# Nanobody replacements against an Acidobacteriota response regulatory domain

The target was the response regulatory domain-containing protein from Acidobacteriota bacterium.

Target sequence: MPRVLIVDDQKFVRDALRDLLAAKEPYWELSEAANGHEAVDLVRRTTPEVVVLDIVMDGMGGVAAAYEIQAIAPETKIVFISTHYTVGEASIITHLVGTGAFVQKADTARLLIPTIKRLLEEAGQPA

Starting nanobody, numbered sequentially along the chain: EVQLVESGGGVVQPGGSLRLSCVASRIDFRYSEMAWYRQTPGNQRDWLATINLNGKTLYADSVKGRFTVSRDNAKNTVYLQMNSLRPEDTALYYCRDFSTGYWGQGTLVTVSS

This is the structural model for those sequences.
């Protein structure tokens, strides 16, 4: 049973993503964080298989959170989401972090679940 | 308000060097991944270099070997050392914080004989 952590500072985004994932994957265990610090704390306690991670957030943003997550839970997969960056810019971020997939927020309804499933399959987890 | 302020631009001859600075305020620089871009009139901003919060760097092919990005966290500053400058390096240079998405105002570099 995959555990997926949704991280975004905007409640309506978290609600929309939770509803999307719960409707299509009712056996996935979903949790939420509103900022990078909260996300890192949850990863430390629960070691989710996947984190869906907004890049732009105040304080500890998604980039800094990704570095912390990789340090404490290197098997956790990251899907970055954003409205602010091109695919090319996202590849810079994922290259420097050393891991991660990217989905534009506008494409999450179409691409988020397939992306998560691909990452779970690469890790040998049932989707 | 988040502010990124670039400085160090100016006029230099081909083959010369300049060091640009970008001072950040009202952000937590410890969490910042900082990038340099440049823009010529009528074009989109081109990415040049990035330095992450741990000092790891990545460069565009067009500047690799000539430009060096570095950071001084005590001063909330990121630098771009530009060597072996060419006329095609003439542009408005911007810093950007990838953690917040904010841009600086830009500093002009002119490379001319």
């Amino acid at each position: 049973m995959p555990r997926v952590l949704i991280v975004d500072d905007q409640k309506f985004v978290r609600d929309a993503l939770r509803d999307l994932l719960a409707a299509k994957e009712p056996y996935w265990e979903l949790s939420e964080a509103a900022n990078g610090h909260e996300a890192v704390d949850l990863v430390r306690r629960t070691t989710p298989e996947v984190v869906v991670l907004d890049i732009v957030m105040d304080g500890m943003g998604g980039v800094a959170a990704a570095y912390e997550i990789q340090a404490i839970a290197p098997e956790t997969k990251i899907v970055f989401i954003s409205t602010h960056y091109t695919v090319g810019e996202a590849s810079i971020i994922t290259h420097l972090v050393g891991t991660g997939a990217f989905v534009q927020k506008a494409d999450t309804a179409r691409l988020l679940i397939p992306t998560i499933k691909r990452l779970l399959e690469e890790a040998g987890q049932p989707a | 308000e988040v502010q990124l302020v670039e400085s160090g631009g100016g006029v230099v001859q081909p083959g010369g060097s300049l060091r640009l600075s970008c001072v950040a305020s009202r952000i937590d620089f410890r969490y910042s991944e900082m990038a340099w871009y440049r823009q010529t009139p009528g074009n989109q901003r081109d990415w040049l270099a990035t330095i992450n919060l741990n000092g790891k760097t990545l460069y565009a092919d067009s500047v690799k070997g000539r430009f060096t990005v570095s950071r001084d966290n005590a001063k909330n500053t990121v630098y771009l050392q530009m060597n072996s400058l060419r006329p095609e390096d003439t542009a408005l240079y911007y810093c950007r914080d990838f953690s917040t998405g904010y841009w600086g105002q830009g500093t002009l570099v002119t490379v001319s004989s």

All structures and effects on binding here were computed, and none was measured.

## 1. D97A+S99R

This mutant was predicted to impair binding severely. Both replacements lay in the binder's CDR3, where Asp97 had only grazed target Tyr85 and Ser99 had sat loosely by target Ile55, Val56, Met57, Val63 and Tyr85. No reliable complex emerged. Arginine may have been too bulky for that nook, but the loss of the aspartate could also have mattered.

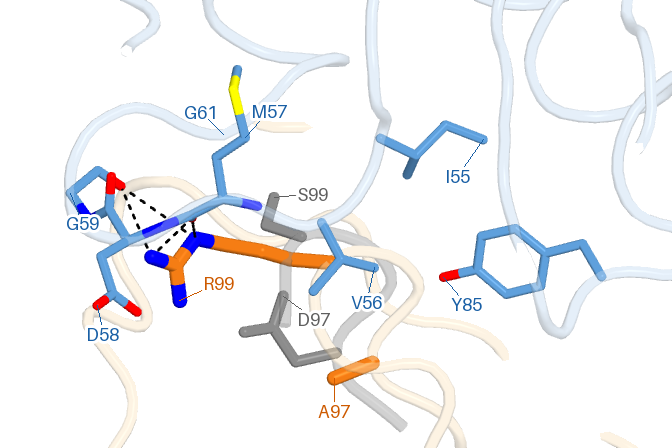
Binder replacements D97A+S99R near target Ile55, Val56 and Tyr85, with old side chains in gray, new ones in orange and target residues in blue. Only one of the repeated predictions is pictured each time, with dashes for its possible hydrogen bonds; the text counts only contacts that most of the models share.

## 2. L53I+S99V

The pair underperformed the parent sequence in silico by a wide margin. Binder Leu53, in CDR2, had rested against target Ala64 and Tyr67, while Ser99 made only faint contacts. The mutant could not be placed with confidence. Isoleucine and valine both branch right next to the backbone, which might have strained either loop.

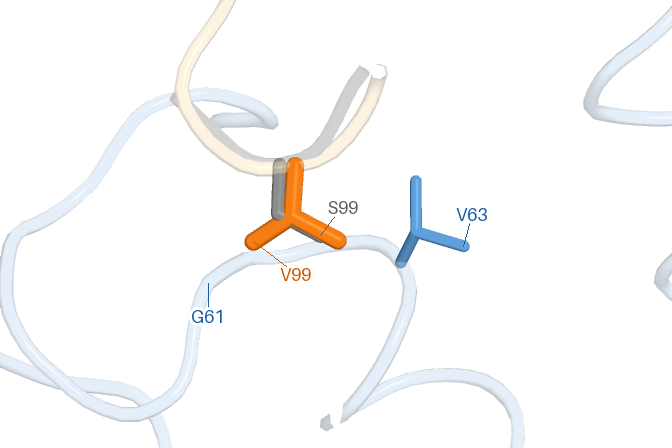
Binder replacement S99V beside target Gly61 and Val63.

## 3. N52R

This single replacement was predicted to be very harmful. Binder Asn52, in CDR2, had lain against Tyr67 on a target helix and formed a hydrogen bond with it. With arginine there, the binding mode became uncertain, suggesting that the site suited a compact side chain better than a long, charged one.

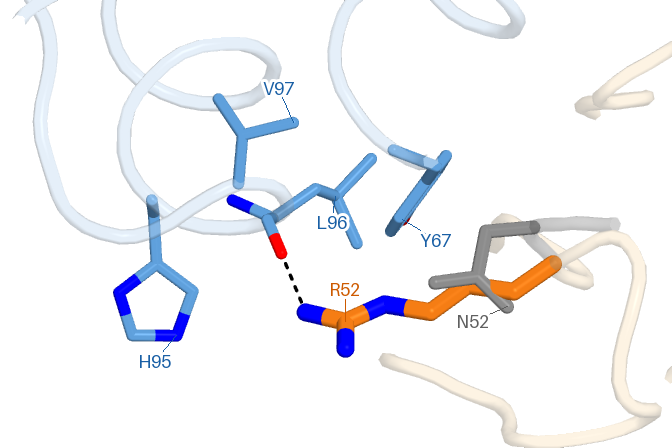
Binder replacement N52R among target Tyr67, His95, Leu96 and Val97.

## 4. K56M

K56M was expected to hurt binding. Binder Lys56, in CDR2, had packed against target Leu96, whereas methionine only brushed it. A lysine can lay its carbon chain on a nonpolar residue while keeping its charged tip in water, so making this side chain more hydrophobic did not necessarily offer better packing.

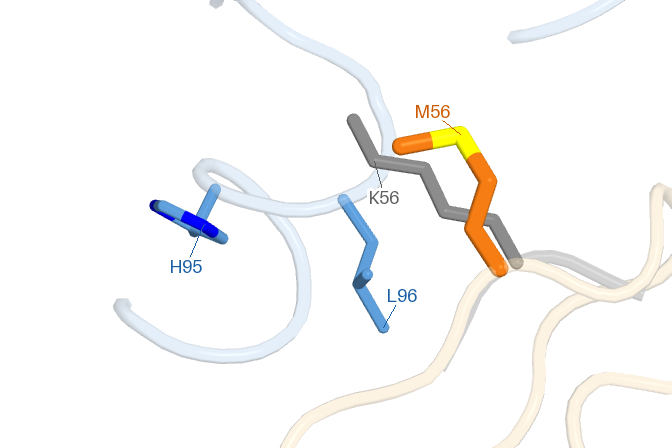
Binder replacement K56M next to target His95 and Leu96.

## 5. Y31H

The mutant was predicted to impair binding sharply. Binder Tyr31, in CDR1, had covered target Gly59, Met60 and Ala64 and hydrogen-bonded to target His37. Histidine kept only the Ala64 contact. Its smaller, more polar ring probably could not span as much of this surface.

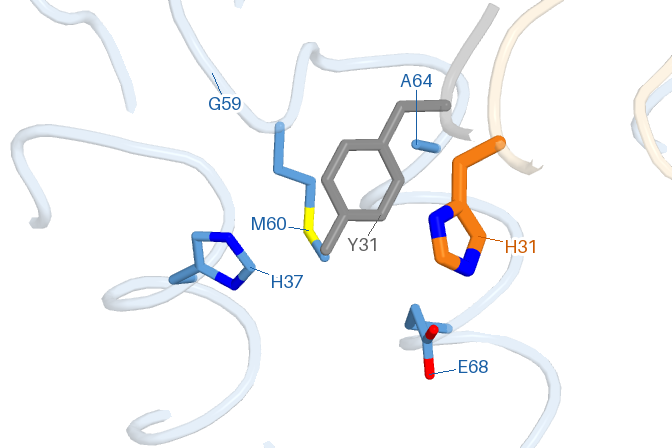
Binder replacement Y31H with target His37, Gly59, Met60 and Ala64.

## 6. L58Q+R96W+S99R

These replacements were expected to hurt a great deal. Binder Leu58 had nestled against Ile92, His95 and Leu96 on a target helix. Binder Arg96, in CDR3, had leaned on target Tyr85 and formed a salt bridge with target Glu89. The mutant made the first position polar, removed the charge from the second and enlarged binder Ser99. Any of these could explain why no credible pose remained.

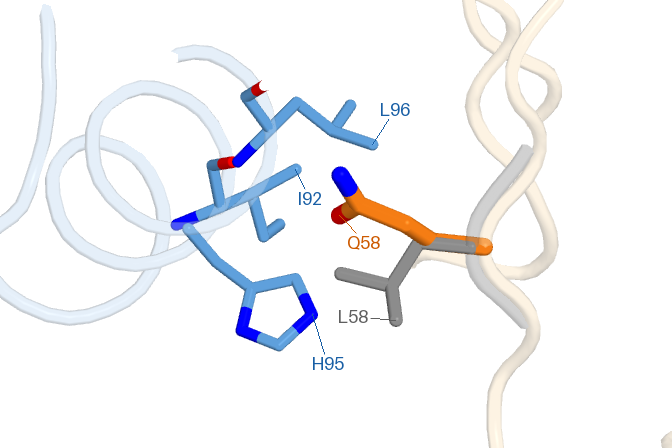
Binder replacement L58Q by target Ile92, His95 and Leu96, with the mutant laid onto the earlier design's pose.

## 7. L58I+F98P

The mutant fell far short of the parent sequence in silico. Binder Phe98, in CDR3, had packed against target Tyr85 and Ile93, and its backbone had hydrogen-bonded to Tyr85. Proline has no backbone NH and restricts loop shape, making it a plausible reason why the complex became ill-defined. However, isoleucine at binder position 58 might also have fitted the target helix less well.

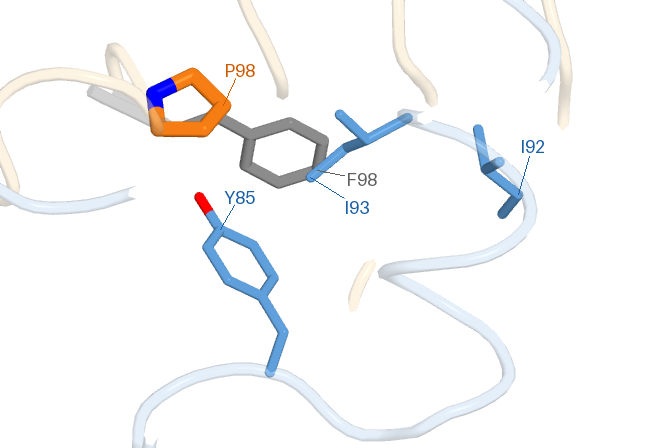
Binder replacement F98P near target Tyr85, Ile92 and Ile93.

## 8. T50I+D97N+G101L

This combination was predicted to be highly harmful. Binder Thr50, in CDR2, had sat against target Ile92 and Leu96. In CDR3, binder Asp97 and Gly101 had both skimmed target Tyr85, with the glycine also near target Val56. The mutant had no dependable pose. The two larger hydrophobic side chains may have crowded the interface, although no replacement was isolated.

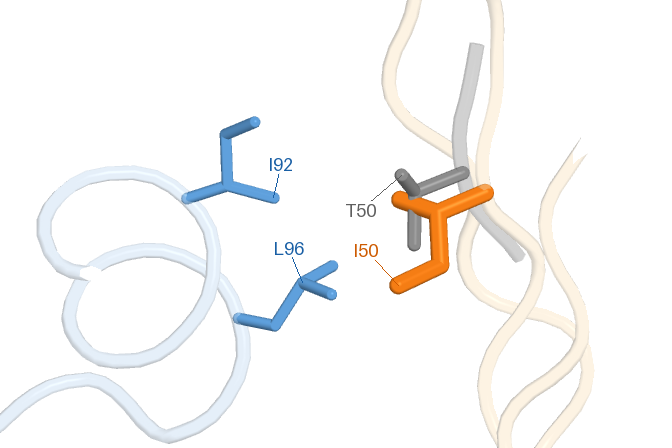
Binder replacement T50I facing target Ile92 and Leu96.

## 9. R96N+S99T+G101D

The three CDR3 replacements were predicted to impair binding heavily, leaving no trustworthy complex. Asparagine could not reproduce the salt bridge from binder Arg96 to target Glu89, and the new aspartate added negative charge to the same loop. That shift plausibly disfavored an acidic patch of the target, while the part played by S99T was unclear.

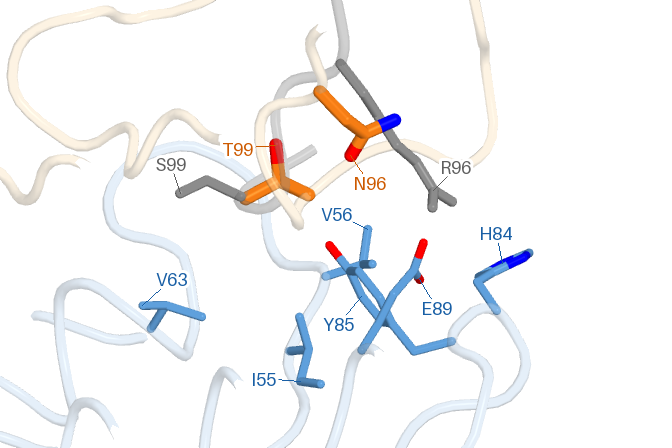
Binder replacements R96N+S99T near target Val56, Val63, Tyr85 and Glu89.

## 10. G101N

G101N was predicted to improve binding. Binder Gly101 had been barely within reach of target Val56 and Tyr85. Asparagine settled against His84 and Tyr85 in a target loop and formed a hydrogen bond with His84. A small amide seemed well matched to these rings, which offer both flat surfaces and polar groups. This mutant became the parent sequence.

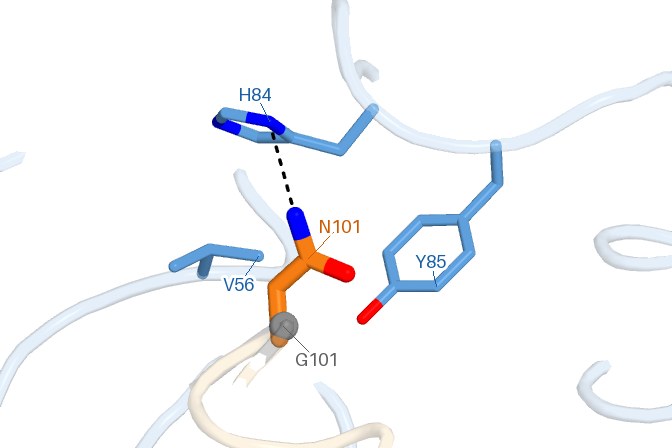
Binder replacement G101N beside target Val56, His84 and Tyr85.

## 11. N52Q+F98L+N101L

This mutant was expected to hurt binding badly, and its placement was unreliable. Leucine at binder position 101 could not make the amide's hydrogen bond to target His84. Glutamine lengthened binder residue 52 beside target Tyr67, and F98L removed a ring that had touched target Tyr85, Ile92 and Ile93. The result could not be pinned on any one of the three.

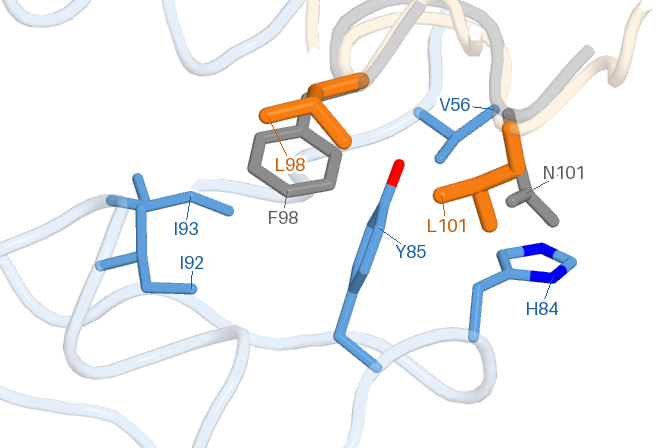
Binder replacements F98L+N101L by target His84, Tyr85, Ile92 and Ile93, with the mutant superimposed on the earlier design's pose.

## 12. Y31F+S99I

The pair was predicted to be strongly harmful. In the parent sequence, binder Tyr31 had lain across target Gly59, Met60 and Ala64. Phenylalanine kept the ring but lacked the hydroxyl, while isoleucine put a branched side chain in place of the binder's small Ser99. No convincing pose resulted, which could have reflected either lost polarity or crowding in CDR3.

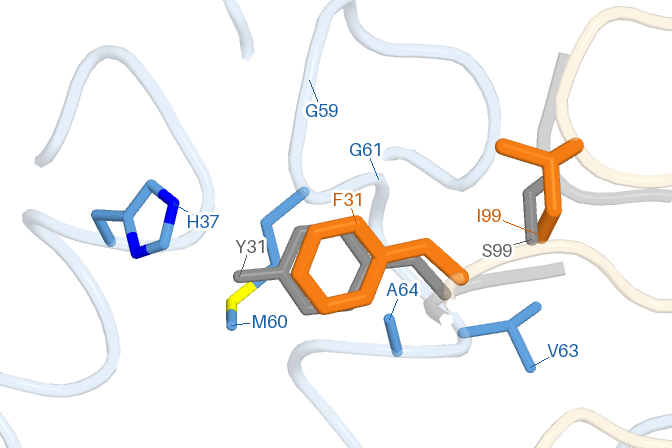
Binder replacements Y31F+S99I near target Gly59, Met60, Val63 and Ala64.

## 13. E33L+T57A+F98L

This mutant outperformed the parent sequence in silico. Binder Glu33, in CDR1, had touched target Val63 and hydrogen-bonded to target Tyr67. Leucine gave up that bond but packed against both Val63 and Ile93, a plausibly better match for these nonpolar helix residues. Binder Leu98 kept the backbone hydrogen bond and the packing with target Tyr85 and Ile93, though it lost Ile92. Binder Ala57, like the threonine before it, scarcely reached target Leu96.

Elsewhere, binder Tyr31 moved from target Gly59 and Met60 onto Tyr67 and Glu68, forming a hydrogen bond with Glu68, and binder Asn52 lost its bond to Tyr67. The credit could not be divided, but F98L, also present in mutant 11, was evidently tolerable in this company. All three replacements were carried forward.

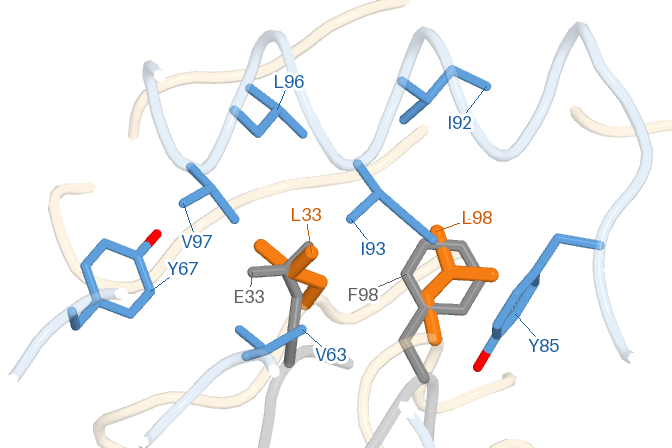
Binder replacements E33L+F98L among target Val63, Tyr67, Tyr85 and Ile93.

## 14. L33Y+L98V+T100G

These replacements were predicted to impair binding greatly. Binder Leu33 and Leu98 had both met target Ile93, while binder Thr100 had only skirted target Val56 and Tyr85. The mutant lacked a well-defined pose. Tyrosine may have overfilled one space and valine underfilled the other, or glycine may have loosened CDR3.

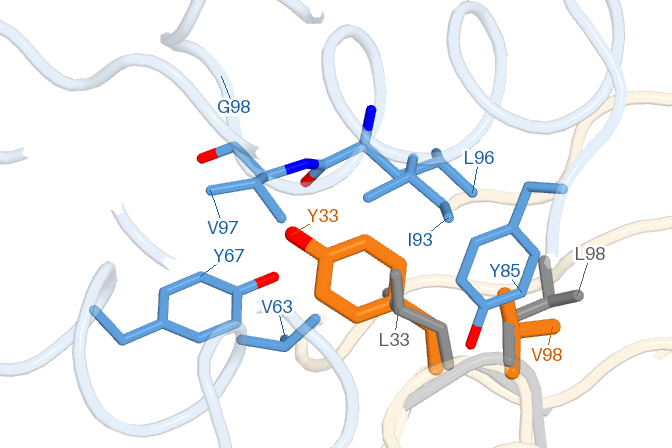
Binder replacements L33Y+L98V near target Val63, Tyr85 and Ile93, with the mutant overlaid on the earlier design's pose.

## 15. Y31H+R96K

The mutant underperformed the parent sequence in silico. Binder His31 still touched target Ala64 and Tyr67 but lost the tyrosine's packing and hydrogen bond with Glu68. Binder Lys96 preserved the salt bridge to target Glu89 without arginine's packing on Tyr85. Binder Leu98 also left Tyr85 for Glu89, although binder Asn101 gained contact with Tyr85. Keeping a ring and a positive charge was apparently not enough when both side chains covered less surface.

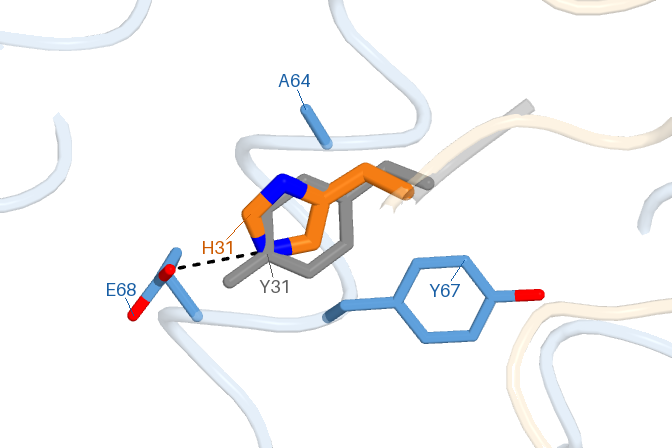
Binder replacement Y31H against target Ala64, Tyr67 and Glu68.

## 16. L33T+L53Y+N101S

The trio was expected to hurt binding substantially. Binder Thr33 only grazed target Val63 and Leu96, where leucine had sat firmly on Val63 and Ile93. Binder Ser101 still touched target His84 but lost the hydrogen bond.

Binder Tyr53 kept the contact with target Tyr67, added Ala64 and hydrogen-bonded to Glu68. Meanwhile, binder Tyr31 left Tyr67 and Glu68 for target His37 and Met60, and binder Asn52 picked up target Leu96. The new contacts apparently did not make up for those lost.

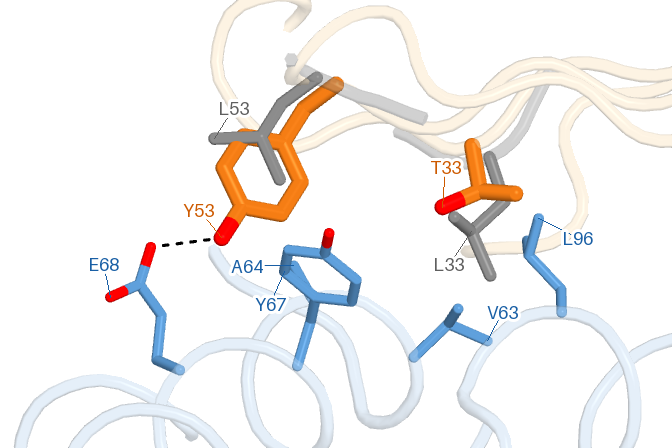
Binder replacements L33T+L53Y near target Val63, Ala64, Tyr67 and Glu68, with the old binder laid onto the new pose.

## 17. A57L+L98M+S99D

This mutant was predicted to be harmful. Binder Ser99 had rested on target Val63, and aspartate added packing on Gly61 and hydrogen bonds to the target backbone at Gly62, Val63 and Ala64. Binder Met98 kept leucine's contacts and reached target Glu89, while binder Leu57 remained marginal. Binder Leu33 and Asn101 also gained target Leu96 and Val56, respectively.

The richer contacts did not explain the outcome. The cost of pulling a charged aspartate out of water was one possibility.

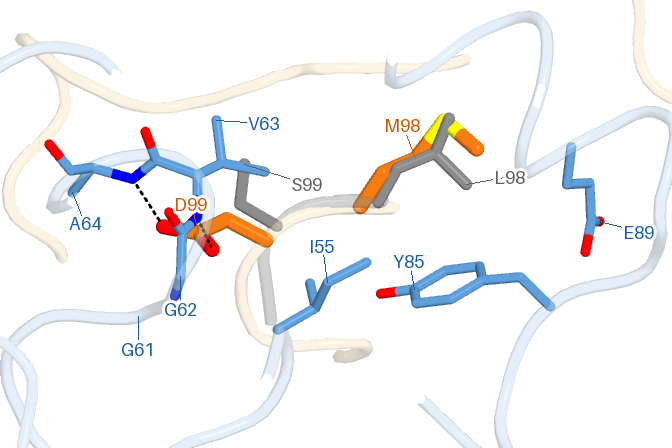
Binder replacements L98M+S99D by target Gly61, Gly62, Val63, Ala64, Tyr85 and Glu89.

## 18. L53F+N54P

The two CDR2 replacements were predicted to be helpful. Binder Leu53 had packed against target Tyr67, yet phenylalanine made no lasting contact with the target, and neither residue at binder position 54 did so. Contacts therefore could not account for the gain. Proline may have steadied the loop, but it was not tried alone. The mutant became the parent sequence.

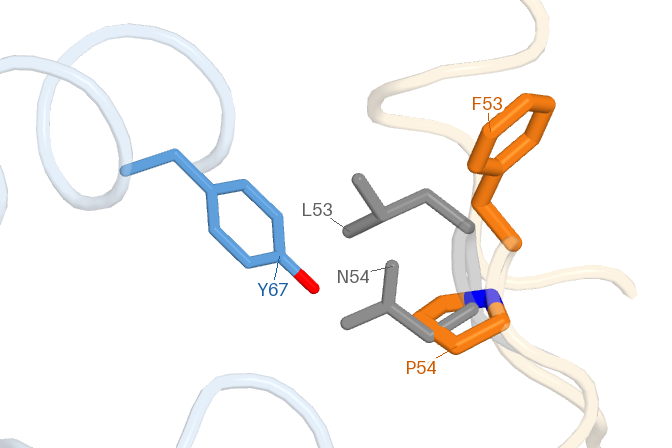
Binder replacements L53F+N54P with target Tyr67.

## 19. L33T+L58D+R96I

This combination was predicted to impair binding drastically, and no secure pose was found. Threonine shortened the binder side chain that had met target Val63 and Ile93. Aspartate put a charge where binder Leu58 had met target Ile92, His95 and Leu96. Isoleucine at binder position 96 could not form the salt bridge to target Glu89. Each was a plausible liability.

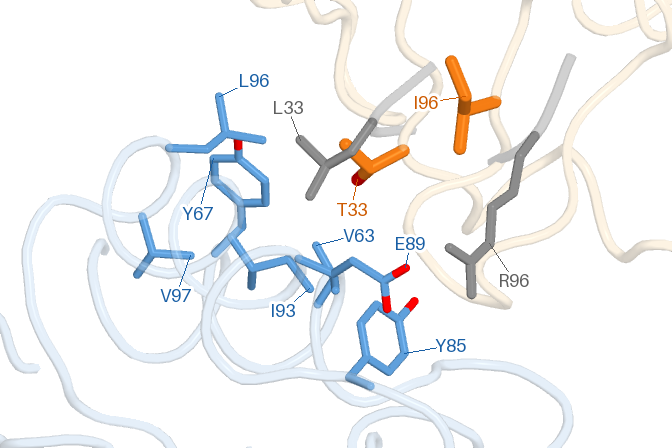
Binder replacements L33T+R96I near target Val63, Tyr85, Glu89 and Ile93.

## What the predictions favored

The best design was mutant 18, carrying E33L+L53F+N54P+T57A+F98L+G101N. It far outperformed the starting nanobody in silico, and its interface was modelled with confidence.

Best sequence: EVQLVESGGGVVQPGGSLRLSCVASRIDFRYSLMAWYRQTPGNQRDWLATINFPGKALYADSVKGRFTVSRDNAKNTVYLQMNSLRPEDTALYYCRDLSTNYWGQGTLVTVSS

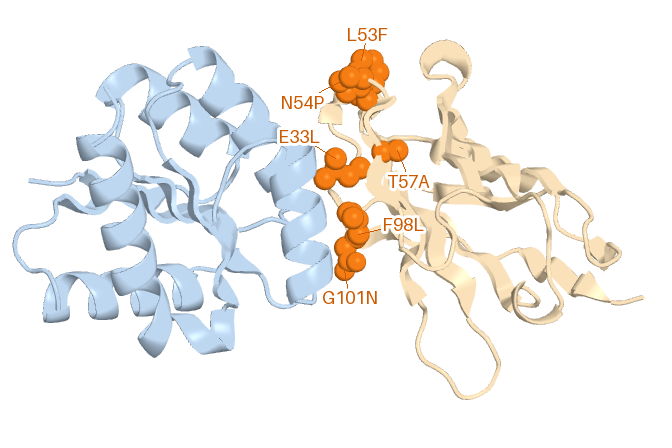
The whole final complex, with the target in pale blue, the binder in pale orange and side chains that differ from the start as orange spheres.

The predictions favored medium-sized nonpolar side chains over the target's hydrophobic helix faces. Binder Leu33 covered target Val63 and Ile93, and binder Leu98 covered Tyr85 and Ile93 while its backbone hydrogen-bonded to Tyr85. Binder Thr50, Leu58 and framework Trp47 gathered around target Ile92, with the first two also reaching Leu96.

Around that core, the favored side chains combined packing with a polar bond. Binder Arg96 lay on target Tyr85 and paired with Glu89, which also took a hydrogen bond from the binder's framework Tyr37. Binder Tyr31 covered target Ala64 and Tyr67 and bonded to Glu68, and binder Asn101 both touched and bonded to target His84. Binder Lys56 rested on target Leu96 and bonded to His95, while the compact binder Asn52 bonded to the backbone of that same leucine.

The clearest binder replacements to avoid, each predicted to hurt on its own, were histidine at 31, arginine at 52 and methionine at 56. Every mutant that replaced binder Leu58, Arg96 or Ser99 also underperformed, though always alongside other changes. The safest reading was to keep a leucine at 58, an arginine at 96 and a small serine at 99 against target Val63, and not to assume that extra contacts meant better predicted binding.